Side-chain replacements in a nanobody against TehB

The target is the tellurite resistance protein TehB from Rhodobacterales.

Target sequence: MRPAVPSTLQKYSESPLFDQDTVPDALLRDHNTKAGVWGLIVVSEGALTYLRDAHPAQIVTADAPAVIYPEEPHSVHPKGKVRFKVEFYRLPKEGEAE

Starting nanobody, numbered sequentially along the chain: QVQLVETGGGLVQTGGSLRLSCKASGRTSSNYVMGWFRQAPGKERDFVAKIGWDGGSTTYADSVKGRFTISRDNASNMVYLLMNNLKPEDTAVYYCAAAFFPPPDPEDVEEYDYWGQGTQVTVSS

Backbone model:
Amino acid sequence: MRPAVPSTLQKYSESPLFDQDTVPDALLRDHNTKAGVWGLIVVSEGALTYLRDAHPAQIVTADAPAVIYPEEPHSVHPKGKVRFKVEFYRLPKEGEAE
Amino acid sequence: QVQLVETGGGLVQTGGSLRLSCKASGRTSSNYVMGWFRQAPGKERDFVAKIGWDGGSTTYADSVKGRFTISRDNASNMVYLLMNNLKPEDTAVYYCAAAFFPPPDPEDVEEYDYWGQGTQVTVSS
Repeated sequence: MRPAVPSTLQKYSESPLFDQDTVPDALLRDHNTKAGVWGLIVVSEGALTYLRDAHPAQIVTADAPAVIYPEEPHSVHPKGKVRFKVEFYRLPKEGEAE
Repeated sequence: QVQLVETGGGLVQTGGSLRLSCKASGRTSSNYVMGWFRQAPGKERDFVAKIGWDGGSTTYADSVKGRFTISRDNASNMVYLLMNNLKPEDTAVYYCAAAFFPPPDPEDVEEYDYWGQGTQVTVSS
């Protein structure tokens, strides 16, 4: 089954477009989002490796995006030339229905 | 790890201006969401302003909107807070803060991962 961000969540932010040279150090090391904050790794060109403790390494490409789960330690590592961004999602605030 | 050092605080008269600076050191290629907070004696740390990774997404507390301007220079790892038309109510220790991820609630101090030691701003009547 392909992972997906739950449809009840709403995008509230996204990163700039990064490449293999501009990816922030914070993303290259184990880190995690806060409670309730999900991410989607969206690759437009090339590939990266998405690492999570106790999971097989996952190759992320334009055809195979990856979900960042709340509070789960992870890191990303470019595989040569790559272009990607991260979209951030959380439950809608009061008045932000569906 | 990242260290944040604030400078530019001091004593200023009501109606005056100051520019605070925050230098980030350590990991130099990181893009962080950056914020300014302030704390008056006996009060909780209050949000002042936040600036996004690329400098385009800014948010201000209502009490400073139109008077304060946050900006950044990623080439020098600097974040600035230009404070105009200062009032005695602006008297506080001002803190620079950094977050790896954009905070869904930028006013929430727990959303920020690194903090400076603070710089005192005192606005006299």

Plausible as they may be, all structures and binding effects described here are computed predictions, not measurements.

Step 1 makes Y32R/D105I in the starting nanobody, which serves as the reference. The variant ranks lower. Y32 in CDR1 only grazes target A26, while D105 in CDR3 forms a salt bridge with target K93. Isoleucine cannot pair with a lysine, and arginine puts a charge beside a small nonpolar residue. Either could matter, but the variant has no reliable placement on the target from which to judge.

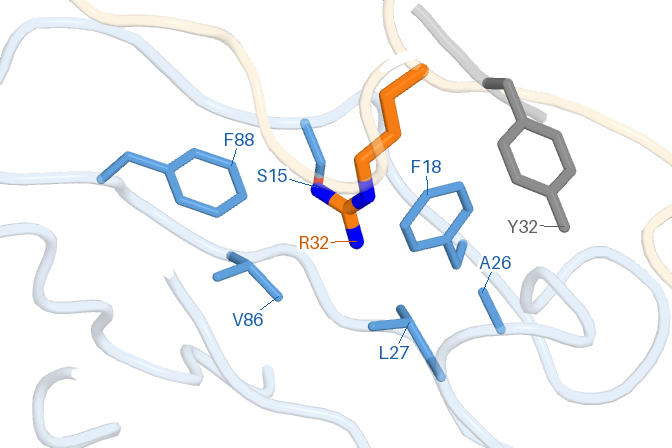
Y32R near target A26, L27 and F88, with the old side chain in gray, the new one in orange and target residues in blue. Each close-up shows one of several predicted models, with close polar atoms joined by dashes; the description keeps to bonds found in a majority of the models.

Step 2, R27Q/F101Y/P102E, is expected to reduce affinity. In the reference, R27 of CDR1 lies against target D25 and the like-charged R29. In CDR3, F101 rests on target H31, N32, T33 and F88, and P102 meets S13 and F88 while its backbone hydrogen-bonds to Y12. The new complex is too uncertain to show which replacement, or which combination, is responsible.

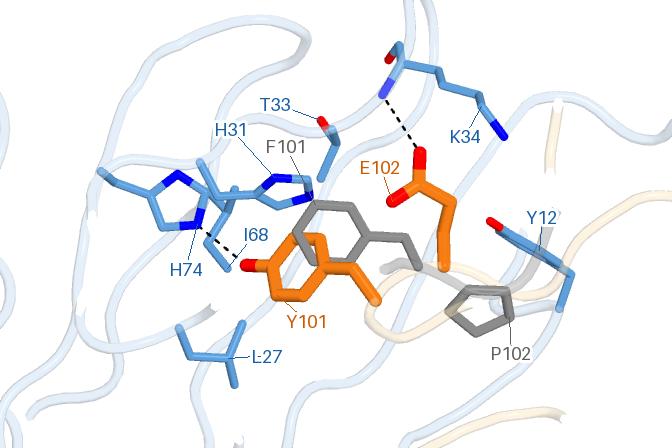
F101Y/P102E with target Y12, H31, T33 and H74.

Step 3 tries S30Y/W53Y/P102F and ranks below the reference. S30 in CDR1 just reaches target D25 and A26, whereas W53 in CDR2 spreads over S15, P16, F18 and F88. Tyrosine offers less ring surface than tryptophan, and the other two replacements add considerable bulk. A poorer fit is plausible, though no dependable pose supports it.

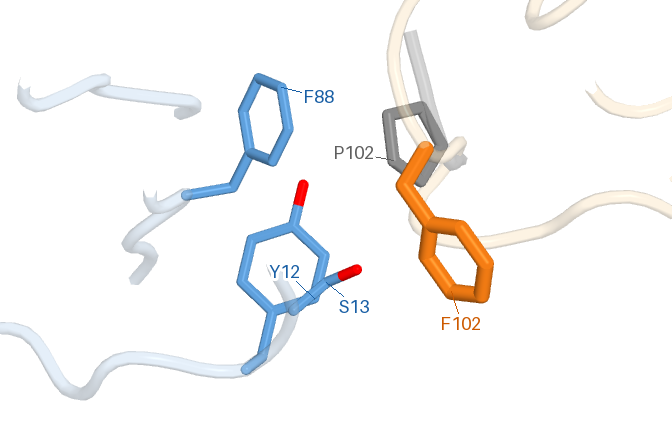
P102F beside target Y12, S13 and F88.

For step 4, S30V/D54S/F100I/D113G, the prediction is reduced affinity. S30 and the CDR2 residue D54 are marginal to the interface, the latter brushing target P16. In CDR3, F100 leans on target A26 and D113 pairs with K34. Glycine removes that charge pair, but with four changes and an unresolved binding mode, the loss cannot be assigned to it.

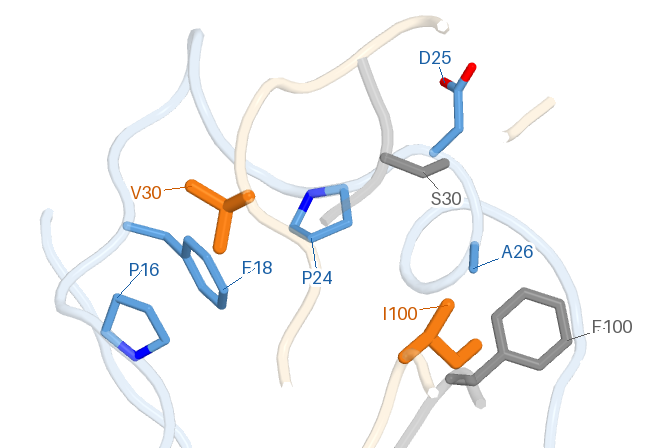
F100I/S30V near target P24, D25 and A26.

Step 5 introduces R27K/Y32K/P104N, which also ranks lower. Lysine keeps a positive charge at the position next to target R29, and Y32K adds another to CDR1. P104 in CDR3 sits against target Y12, V37 and R90, where polar asparagine may be a poor match for the ring and aliphatic surfaces. The new contacts cannot be trusted enough to check this.

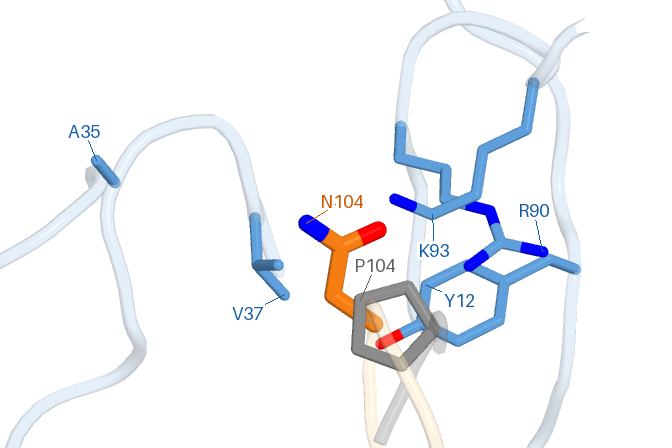
P104N with target Y12, V37 and R90.

Step 6 combines R27Q/W53F/F100I/P104V and is expected to reduce affinity. Three replacements stay nonpolar but alter the shapes presented to the target: a smaller ring for the patch around P16, a branched chain for A26, and valine in place of proline for Y12 and V37. The model finds no convincing arrangement, so preserving nonpolar character is apparently not enough in this combination.

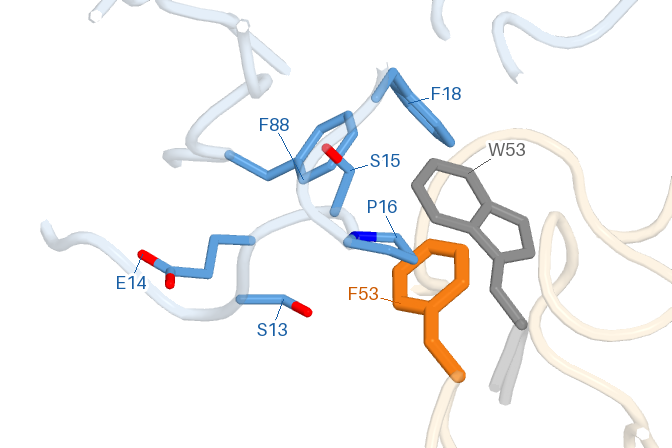
W53F beside target S15, P16, F18 and F88.

With Y32S/W53N in step 7, the design ranks lower. Two aromatic residues become small and polar, and the docking becomes uncertain. W53 has much broader contact in the reference than Y32, so losing its cover over target P16 and F88 is the likelier cause, although neither change is tested alone.

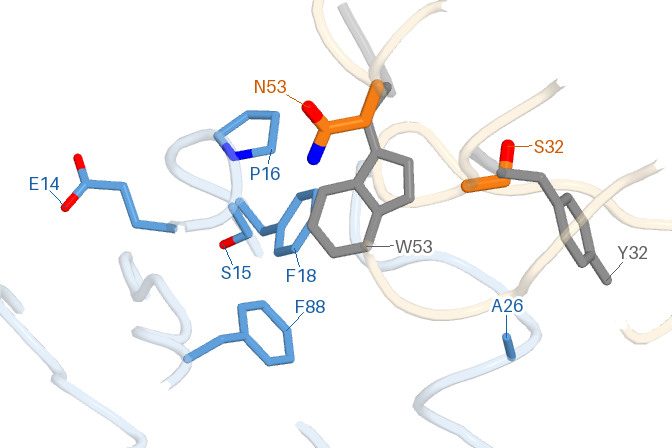
W53N/Y32S laid onto the earlier design's pose, with target P16, F18, A26 and F88.

Step 8, N31M/F100M/P102L/P103L, is predicted to reduce affinity. N31 in CDR1 contacts target P24, and P103 lightly touches Y12. Replacing two consecutive prolines loosens the CDR3 backbone just where position 102 hydrogen-bonds to target Y12. That may outweigh the added nonpolar surface, but there is no well-defined complex to inspect.

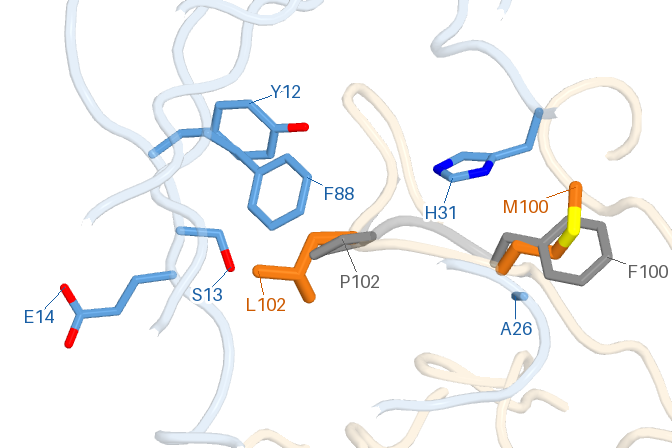
P102L/F100M laid onto the earlier design's pose, near target Y12, S13, A26 and H31.

Step 9 makes S29G/W53S/F101A/P104S and ranks lower. S29 in CDR1 hardly reaches target D25, but the other three residues supply much of the reference's packing. Shrinking them probably uncovers target F88, which both W53 and F101 contact, along with Y12 and V37. The variant does not settle into a credible pose.

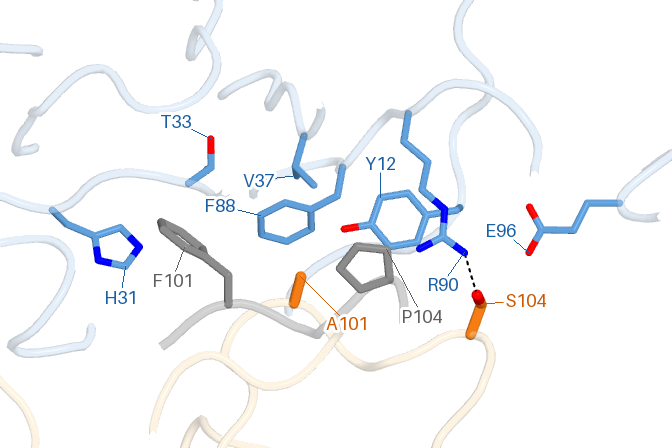
F101A/P104S with target Y12, T33, V37, F88 and R90.

Reduced affinity is likewise expected for step 10, F101A/P102D. Alanine lacks the ring that spans target H31 through T33 and reaches F88, and aspartate places a short, charged side chain where proline meets S13 and F88. Lost packing is a reasonable inference, with the placement again in doubt.

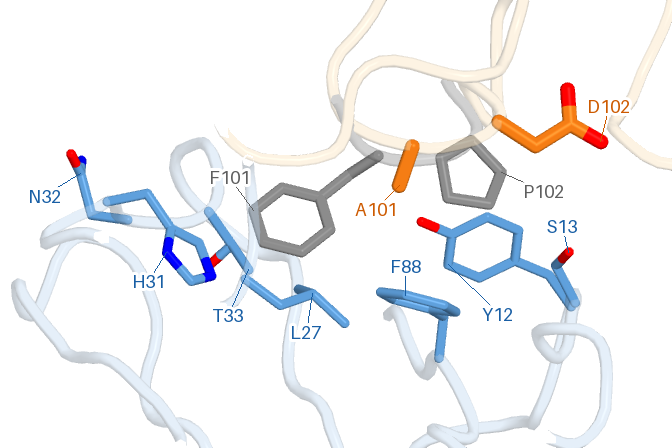
F101A/P102D laid onto the earlier design's pose, with target Y12, S13, H31, T33 and F88.

Step 11 tries W53R/F101Y/D113K, and the result ranks lower. Besides adding a hydroxyl at 101, it brings a charge to the largely nonpolar patch around target P16 and turns the acidic partner of target K34 into a lysine. Both new charges look unfavorable, but the prediction gives no firm geometry to separate their effects.

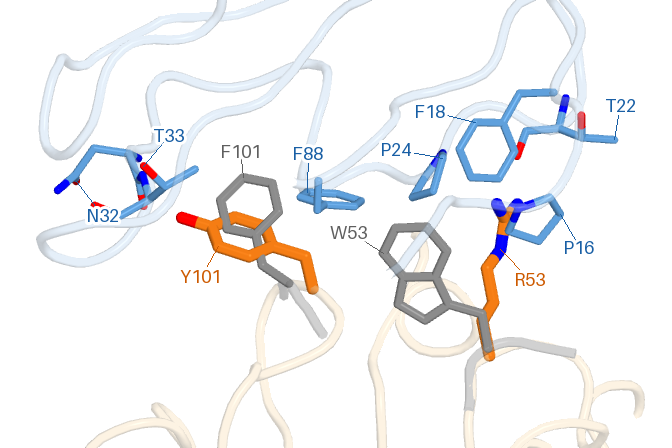
F101Y/W53R laid onto the earlier design's pose, near target P16, F18, T33 and F88.

Step 12, T28V/D105S/E111V, is expected to reduce affinity. T28 in CDR1 has no lasting target contact. The two CDR3 replacements remove acids near target lysines: D105 pairs with K93, and E111 lies at the edge of K34. Weaker charge complementarity would fit both this result and step 1, though this variant too cannot be placed reliably.

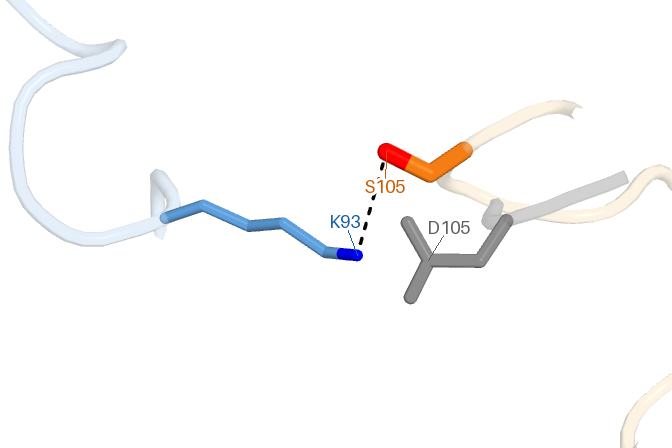
D105S next to target K93.

Step 13 makes R27Q/T28G/F100I/F101Y. It is expected to enhance affinity and becomes the reference. Q27 stays against target D25 without setting a positive charge beside R29, and G28, like the threonine before it, makes no persistent contact. I100 keeps target A26 and adds H31. Y101 retains the phenylalanine's contacts, extends to target L27 and H74, and hydrogen-bonds to H31 and H74.

Relief of repulsion and a ring with a polar tip are plausible gains. Yet R27Q, F100I and F101Y have each appeared in lower-ranking variants, so the credit belongs to the set.

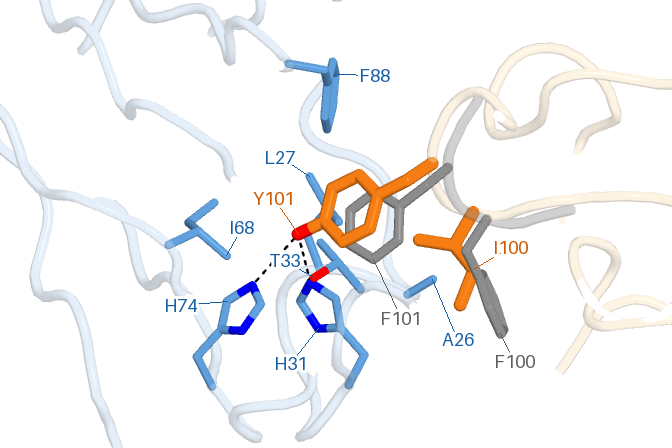
F101Y/F100I with target A26, L27, H31, H74 and F88.

Step 14 applies W53Y/P104R/E110D/E111G and ranks lower than the new reference. W53 now lies on target E14, S15, P16 and F88; tyrosine keeps the first three but loses F88. R104 holds target V37 and R90 but gives up Y12, and it brings a positive charge to an arginine. CDR3 positions 110 and 111 only skim target K34, before and after. I100 gains target L27 and P102 gains packing with Y12, but these apparently do not offset the aromatic contacts lost at 53 and 104.

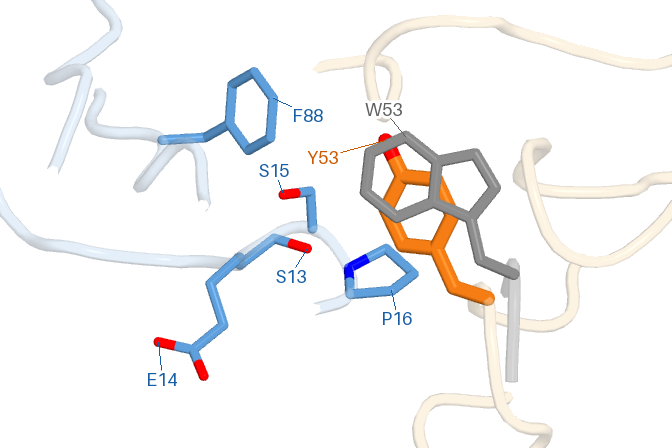
W53Y beside target E14, S15, P16 and F88.

Step 15, S29A/P102E/P104I, ranks far higher and is carried forward as the reference. Position 29 has no stable target contact with either residue. E102 preserves the backbone hydrogen bond to target Y12 and packs against Y12 and S13, leaving F88. I104 meets the same target residues as the proline, Y12, V37 and R90, and its larger nonpolar side chain may fill that site better.

Other contacts shift too. Q27 gains packing with target D21 and hydrogen bonds to the backbones of V23 and D25, while Y101 loses its hydrogen bond to H31 and its packing with H31 and N32. The large gain may therefore reflect a resettling of both loops. P102E also featured in step 2, so its value may depend on the residues around it.

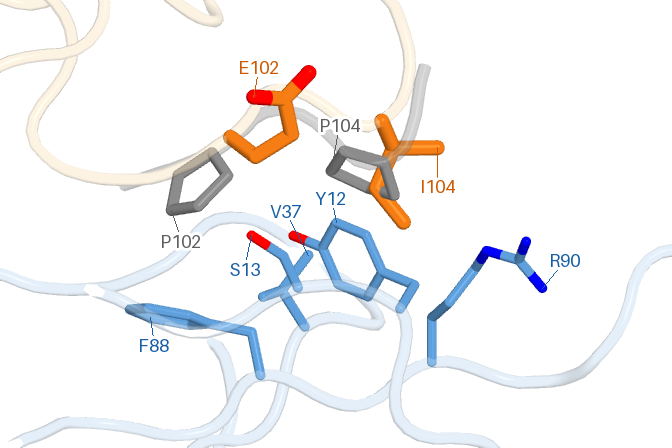
P104I/P102E with target Y12, S13, V37 and R90.

Step 16 introduces Q27R/D54N/I100F, which is expected to reduce affinity greatly. Two replacements restore starting residues. Arginine displaces the glutamine that now hydrogen-bonds along target V23 and D25, and phenylalanine displaces the isoleucine fitted against target L27 and H31. D54 has no regular contact to lose, making the reversions the more likely cause, although the variant yields no trustworthy pose.

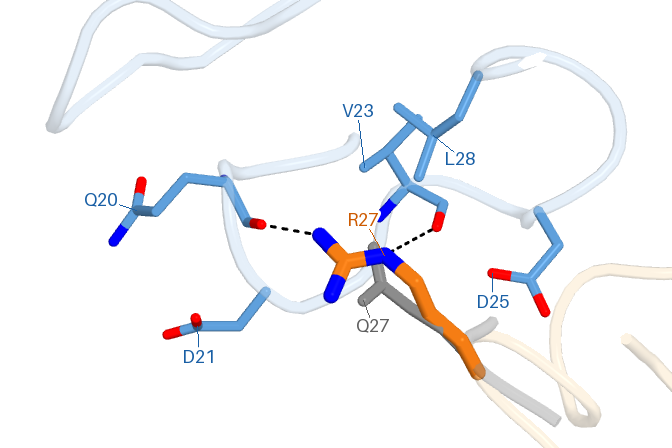
Q27R near target D21, V23 and D25.

Step 17 makes D54N/D113G, ranks higher and becomes the reference. Position 54 stays clear of the target, and G113 gives up the salt bridge to target K34 without forming another contact. These contacts do not explain the gain. The resulting model pairs target K34 with binder D108 and E111, which may make D113 dispensable. The acceptance of D54N here also supports suspecting the reversions in step 16.

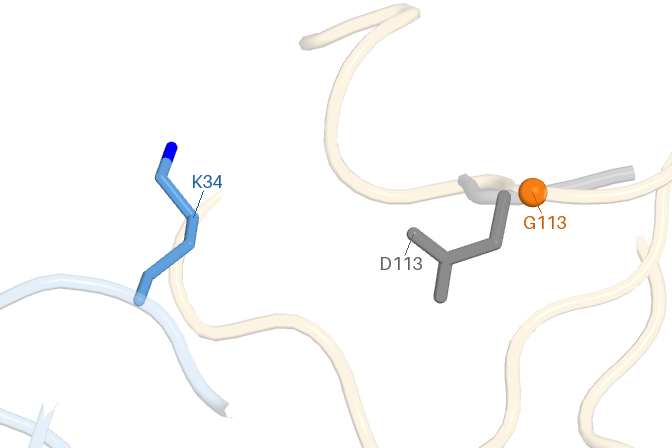
D113G beside target K34.

The step 17 design is the best overall. It carries R27Q/T28G/S29A/D54N/F100I/F101Y/P102E/P104I/D113G, ranks far higher than the start and has a confidently predicted interface.

Final nanobody: QVQLVETGGGLVQTGGSLRLSCKASGQGASNYVMGWFRQAPGKERDFVAKIGWNGGSTTYADSVKGRFTISRDNASNMVYLLMNNLKPEDTAVYYCAAAIYEPIDPEDVEEYGYWGQGTQVTVSS

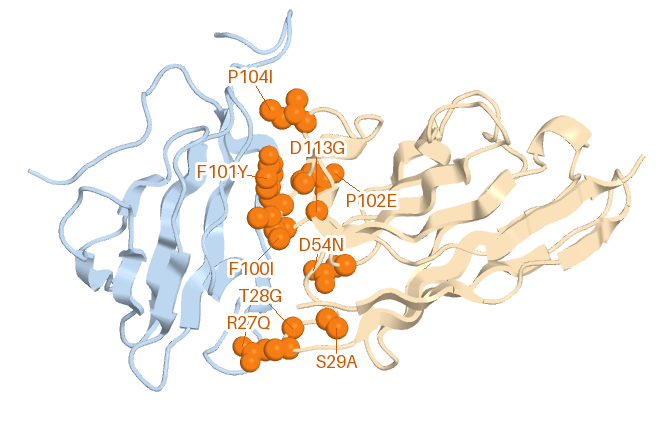
The whole final complex, with the target in pale blue, the binder in pale orange and side chains that differ from the start as orange spheres.

The predictions favor a binder that covers the target's aromatic and aliphatic surface, chiefly through CDR3. Isoleucine at 100 suits target L27 and H31. Tyrosine at 101 lies on target T33, V37 and F88 and hydrogen-bonds to the K34 backbone. Position 102 supplies a backbone hydrogen bond to target Y12, with glutamate accepted there, and isoleucine at 104 fits Y12, V37 and R90. In CDR2, tryptophan at 53 spans target E14 through P16 and F88, and every variant that replaces it ranks lower.

CDR1 is favored with neutral hydrogen-bonding side chains: Q27 to the backbone of target V23, N31 to that of T22, and Y32 to that of A26. Target K34 is matched by acids at binder 108 and 111, with none needed at 113. The predictions argue against positive charge at 27, 32 or 104, shrinking the rings at 32, 53 or 101, and, more tentatively, removing D105. Since every step changes several residues, these preferences are best supported in the combinations tested.